Q: What surface does the binder cover, on this protein from bacterial toluene monooxygenase?

Target: MTAAAEPQLVPLNAIFAEDFVQILVPVMSNNTVAELGEAIAHHVEGRRVPKRDLPKVVFHDGKRLDPSITVAEAGIGPLDHIRVEYSDDSREI

Starting nanobody: QLQLVESGGGLVQAGGSMRLSCAASRNEKLLAVGWHRQAPGKQRELVAKIYRGTTDYADSVKGRFTISRDNTKNTVYLQMNSLKVEDTAVYYCAAIGRYSTKVYWGQGTQVTVSS

A model of the two together, with the target as the first chain:
Amino acid sequence: MTAAAEPQLVPLNAIFAEDFVQILVPVMSNNTVAELGEAIAHHVEGRRVPKRDLPKVVFHDGKRLDPSITVAEAGIGPLDHIRVEYSDDSREI
Amino acid sequence: QLQLVESGGGLVQAGGSMRLSCAASRNEKLLAVGWHRQAPGKQRELVAKIYRGTTDYADSVKGRFTISRDNTKNTVYLQMNSLKVEDTAVYYCAAIGRYSTKVYWGQGTQVTVSS
């Protein structure tokens, strides 16, 4: 594994929980997926979505991501689409 | 691509009822579906939603509007009863598919409530 020489800005197209508003959220390539989830939730919770003090689950390209890896390690690129949920949302769709 | 098509709008007298339908182009489990509306000169607002089986409504429509979807299908409904002139707006269907990371929107259908 080769560490990046410099973190890069990665703008993301995101939706959170039941919020129908897609938002553009910049993160850094060396942020963890957990930090990405919190950054996205921060834009919405306590406003259009009730705030809950729970970890976030991040989906990219149809897959739930490991919260401990970085944006770069996950293969997330600029303008990629991200969906974030609260960790306790196991309810049947 | 998931496409949403609204229907059922039109002109109705105050106190009347109307049902809107939103047909999805594919049979896909929907994480969330919702109806929004935009009245002239106002911002688009959420009216009703279903998210993971839980329904929620704007205060202004509670007890008058009911969101539902058919057990077997790609169709979401908004039953609107006791309509008021203030309910006049373009109504939009929105959905988030189980496998999507995007929100899909319909073209909108006009509802006009006359006094």

A: It covers a hydrophobic patch around target I15 and F20, bordered by E18, H81, R83, E85 and the charged C-terminal tail. The structures are computed, so every effect on binding is a prediction rather than a measurement.

Q: What does T101D do in the binder's CDR3?

A: The modelled interface improves, making this variant the current lead. Threonine rests against target H81, I82 and R83. Aspartate instead forms a salt bridge with R83, touches F59 and hydrogen-bonds to the G62 backbone, which probably explains the gain.

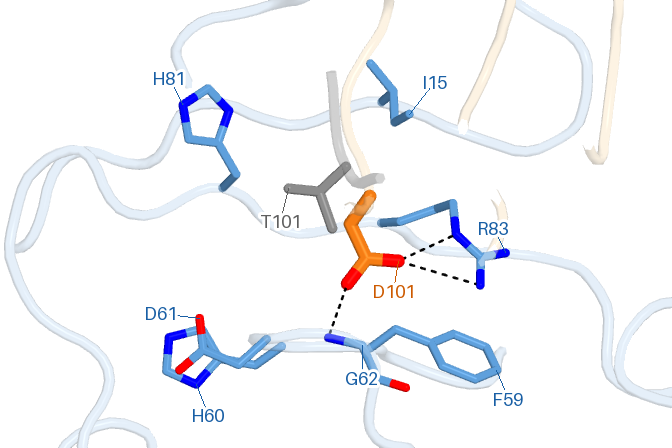
T101D near target F59, G62 and R83, with the old side chain gray, the new one orange and target residues blue. The close-ups each come from a single predicted structure, whose polar contacts are dashed; the text goes by what most predictions agree on, which may be fewer bonds.

Q: And K102T next door?

A: The ranking is about level, so lysine stays. Both side chains touch target H81, and threonine's added hydrogen bond to it brings no evident benefit.

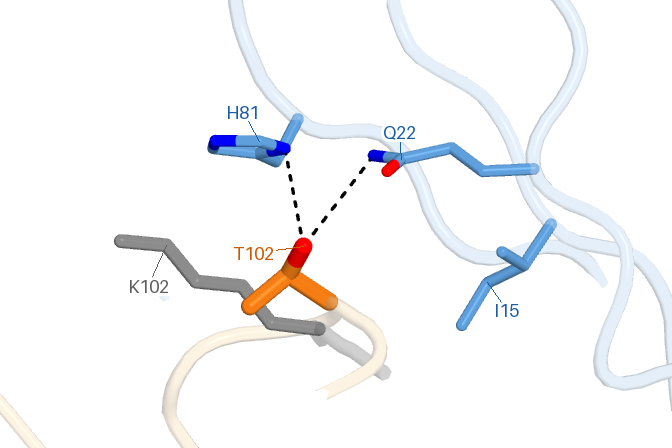
K102T beside target H81.

Q: How does I96L in CDR3 fare?

A: Predicted affinity holds steady, and the change is not kept. Leucine retains target F20 but trades I15 for A17 and R83, apparently an even exchange.

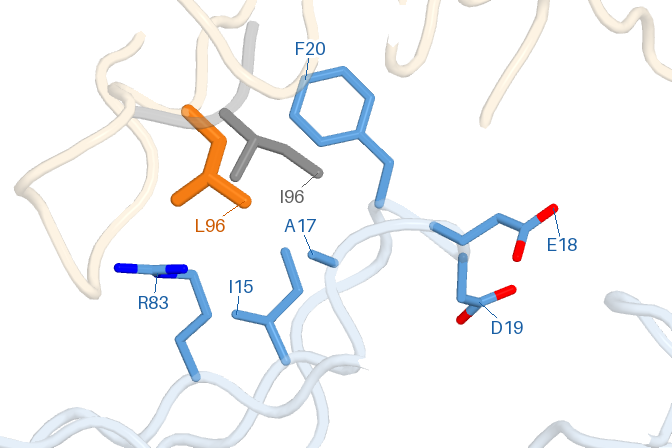
I96L among target I15, A17, F20 and R83.

Q: What about G97S, K102R and V103F together in CDR3?

A: This variant ranks higher and becomes the current lead. Serine only grazes target R83, and arginine lies against H81 as lysine does. Phenylalanine keeps valine's contacts with target I15 and F20 and extends to V21 and Q22. That wider coverage may help, but no single change can take the credit.

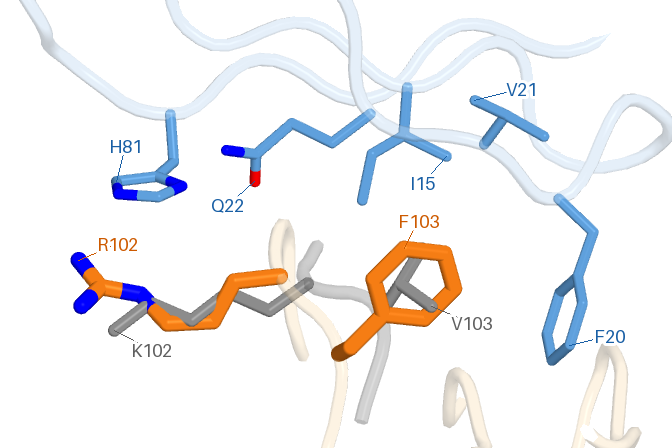
V103F and K102R with target I15, F20, V21, Q22 and H81.

Q: And K29L and L31Y in CDR1, combined with D101L?

A: The variant ranks far lower, with no reliable placement on the target. Leucine cannot reproduce binder D101's salt bridge or side-chain hydrogen bonds, and tyrosine may crowd the space near target A17 and E85. Their effects cannot be separated from each other or from K29L.

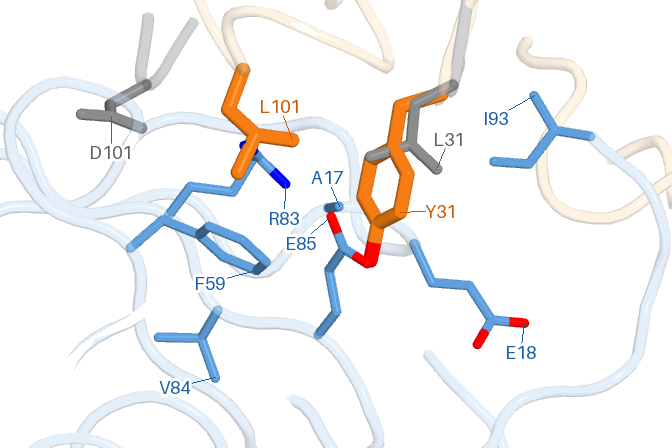
D101L and L31Y laid onto the earlier design's pose, near target A17, F59, R83 and E85.

Q: What happens with S97V?

A: Predicted affinity falls. Either side chain only brushes target R83, but the binder loses contacts elsewhere with target R91 and I93. Branched valine may shift the loop, with indirect consequences.

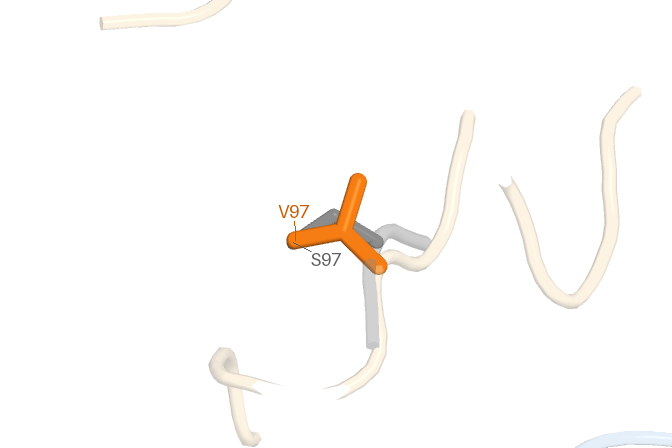
S97V, with no target residue close enough to be drawn.

Q: And F103L?

A: It ranks about the same, and phenylalanine stays. Leucine still covers target I15 and F20, suggesting that the reach to V21 and Q22 is dispensable.

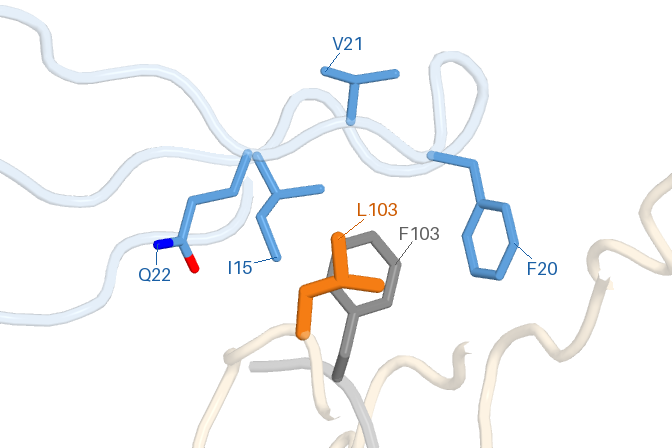
F103L beside target I15, F20, V21 and Q22.

Q: Turning to CDR2, what does K49A do?

A: The modelled interface deteriorates sharply. Lysine lies against target F20 and donates a hydrogen bond to the E18 backbone. Alanine still touches F20 but has no side-chain donor, a likely reason for the loss.

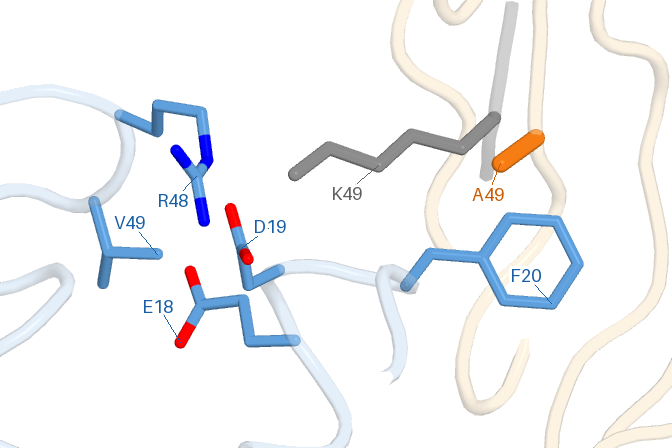
K49A near target E18, D19 and F20.

Q: How about R52N in the same loop?

A: The variant ranks lower. Arginine forms salt bridges with target E85 and D89 and hydrogen-bonds to the R91 backbone. Asparagine keeps only a contact with target I93, presumably being too short and lacking the charge to engage those acids.

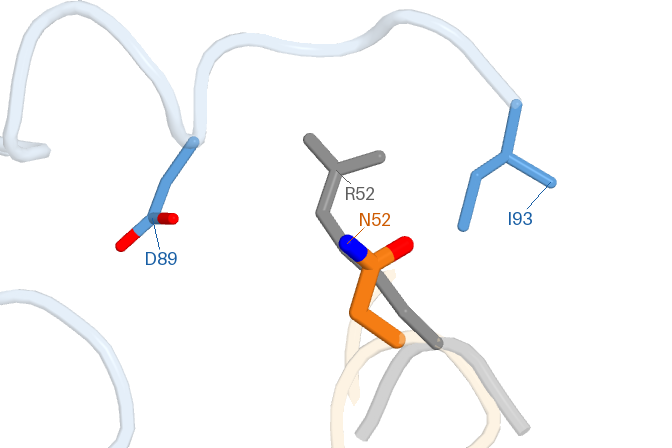
R52N near target D89 and I93, with the old binder laid onto the new pose.

Q: What does K49I give?

A: Predicted affinity falls. Like alanine, isoleucine keeps target F20 and loses the hydrogen bond to E18. The milder penalty suggests that its bulk replaces some of lysine's packing, though not the polar tip.

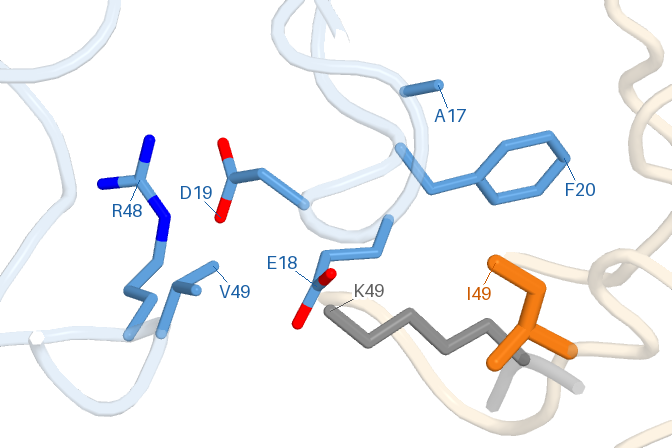
K49I near target E18, D19 and F20.

Q: And A95I, at the base of CDR3?

A: The modelled interface deteriorates. Both residues scarcely reach target F20, but binder D101 loses its hydrogen bond to target D61, and binder F103 leaves target V21. The extra bulk may displace the loop.

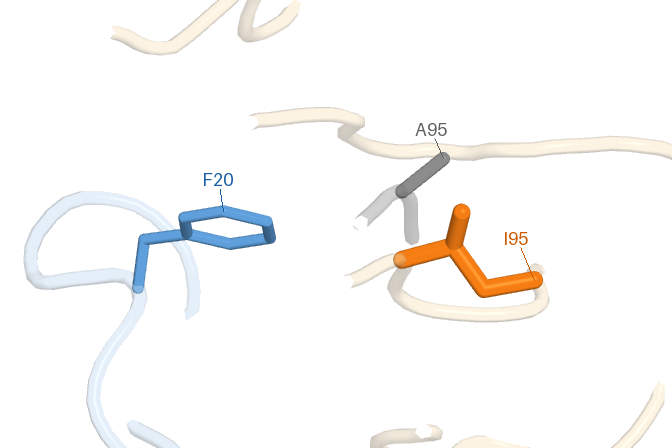
A95I near target F20.

Q: What comes of combining L30K, S97E and F103N?

A: The variant ranks much lower, and no dependable binding arrangement emerges. In the current lead, binder L30 and S97 hardly meet the target, whereas F103 covers its hydrophobic patch. Polar asparagine plausibly suits that patch poorly, although either new charge could also contribute.

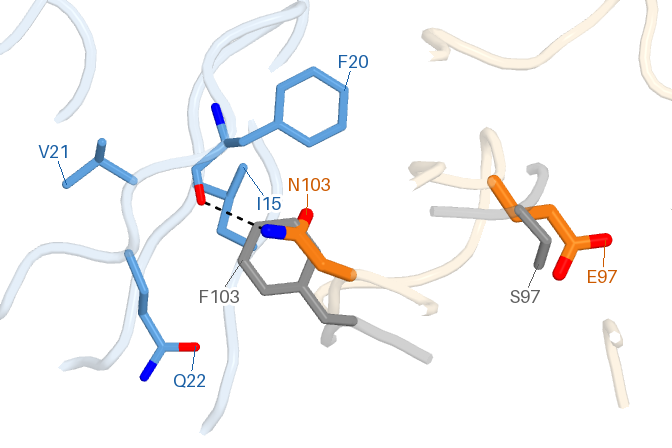
F103N and S97E with target I15, F20, V21 and Q22.

Q: What about L31V in CDR1?

A: Predicted affinity rises, and this becomes the current lead. Leucine touches target A17, R83, E85 and I93, while valine keeps only R83. Binder Y51, however, now packs against target E85 and hydrogen-bonds to it, so the smaller residue may be making room for a neighbour. The gain comes despite binder R52 losing its salt bridge to target D89.

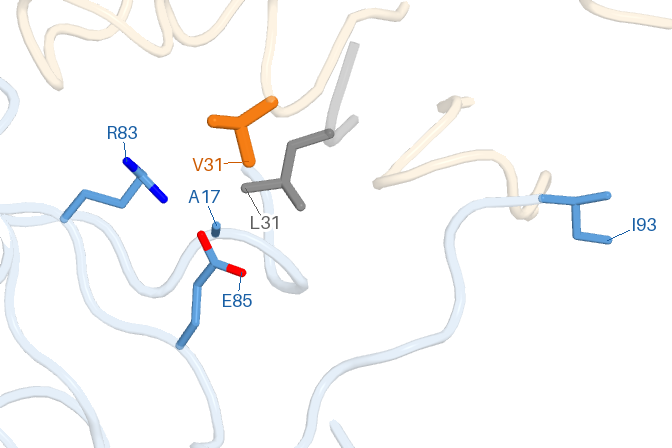
L31V among target A17, R83, E85 and I93.

Q: How does A95N fare?

A: It ranks far lower. Contact with target F20 remains marginal, and the contacts do not explain the drop. Together with A95I, it suggests that this position needs a small side chain.

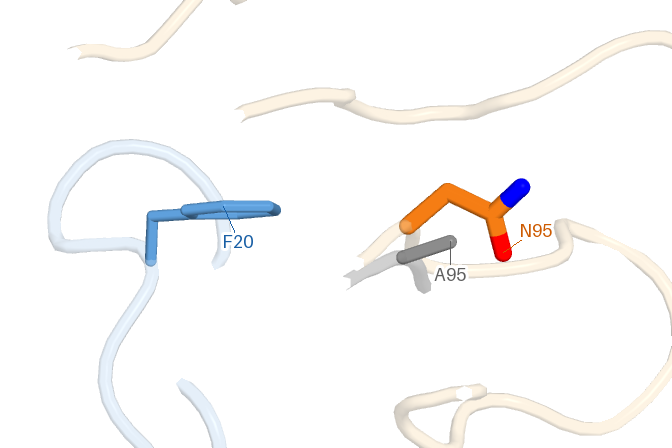
A95N near target F20.

Q: And D101Q?

A: Predicted affinity falls steeply. Glutamine still hydrogen-bonds to target R83, but loses the salt bridge and the bonds to the D61 and G62 backbone. Binder Y51 also lets go of target E85. A short carboxylate seems to fit this site in a way that a longer, neutral amide cannot.

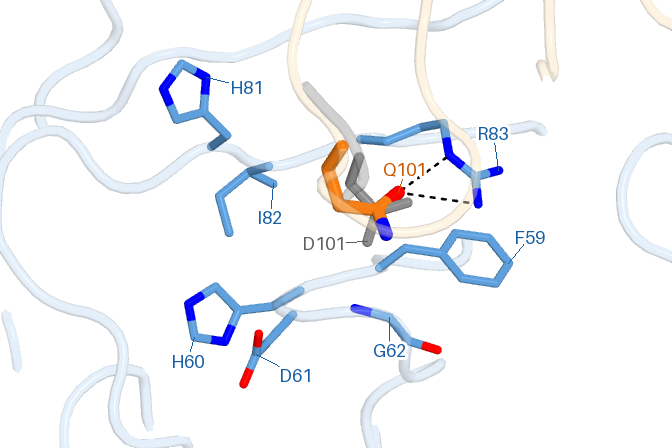
D101Q near target D61, G62, H81 and R83.

Q: What does G34V do in CDR1?

A: The variant ranks much lower and cannot be placed with confidence. Glycine sits just within reach of target F20, so valine might obstruct that ring or disturb the nanobody's own packing.

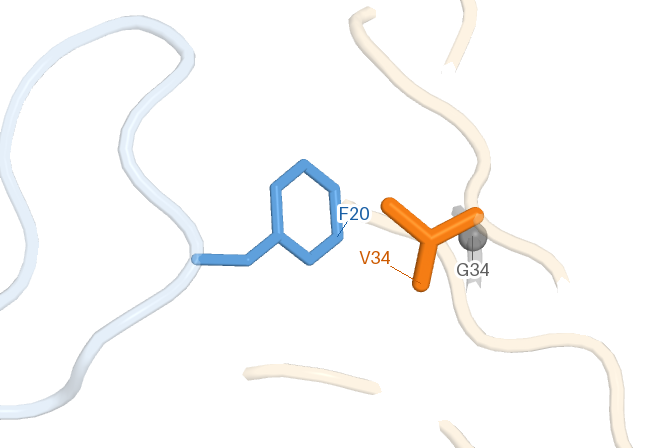
G34V near target F20.

Q: And nearby A32F?

A: The modelled interface deteriorates greatly. Phenylalanine keeps alanine's contact with target F20 and adds A17, so no lost contact accounts for it. A large ring may simply crowd the space around F20.

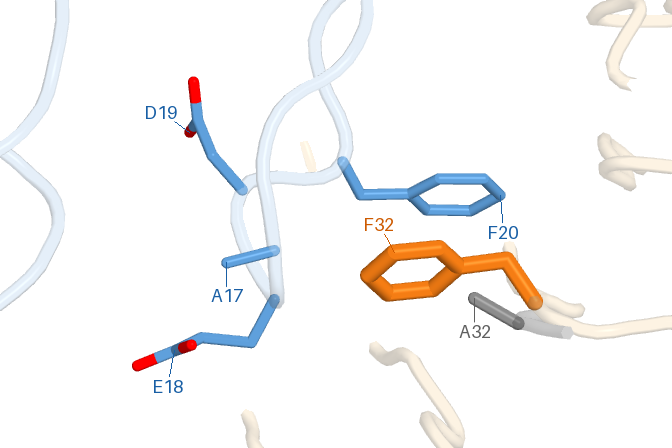
A32F beside target A17 and F20.

Q: Which design is best overall?

A: The one carrying L31V, G97S, T101D, K102R and V103F. It ranks far higher than the start, and its interface is predicted with confidence.

Final nanobody: QLQLVESGGGLVQAGGSMRLSCAASRNEKLVAVGWHRQAPGKQRELVAKIYRGTTDYADSVKGRFTISRDNTKNTVYLQMNSLKVEDTAVYYCAAISRYSDRFYWGQGTQVTVSS

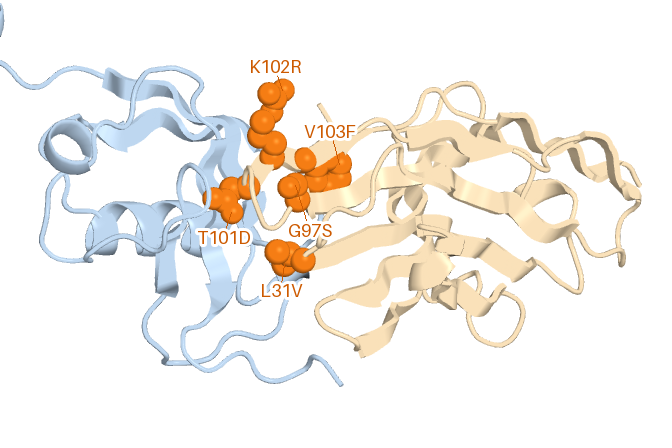
The whole final complex, with the target pale blue, the binder pale orange and side chains that differ from the start as orange spheres.

Q: What does this target want from a binder?

A: The predictions favor a snug pocket for target F20, lined by binder A32, K49, A94, I96 and F103 along with framework H36 and L46. Hydrophobic side chains suit binder positions 96 and 103, where leucine does about as well.

Around that pocket, they favor specific polar partners. Binder D101 pairs with target R83 and the D61 and G62 backbone, binder K49 reaches the target E18 backbone, and binder Y51 and R52 engage target E85 and D89. Valine is preferred to leucine at binder position 31.

The changes to avoid are those that remove the charged side chains at binder positions 49, 52 and 101, or add bulk at A32, G34, A95 and S97, even where these small residues hardly touch the target.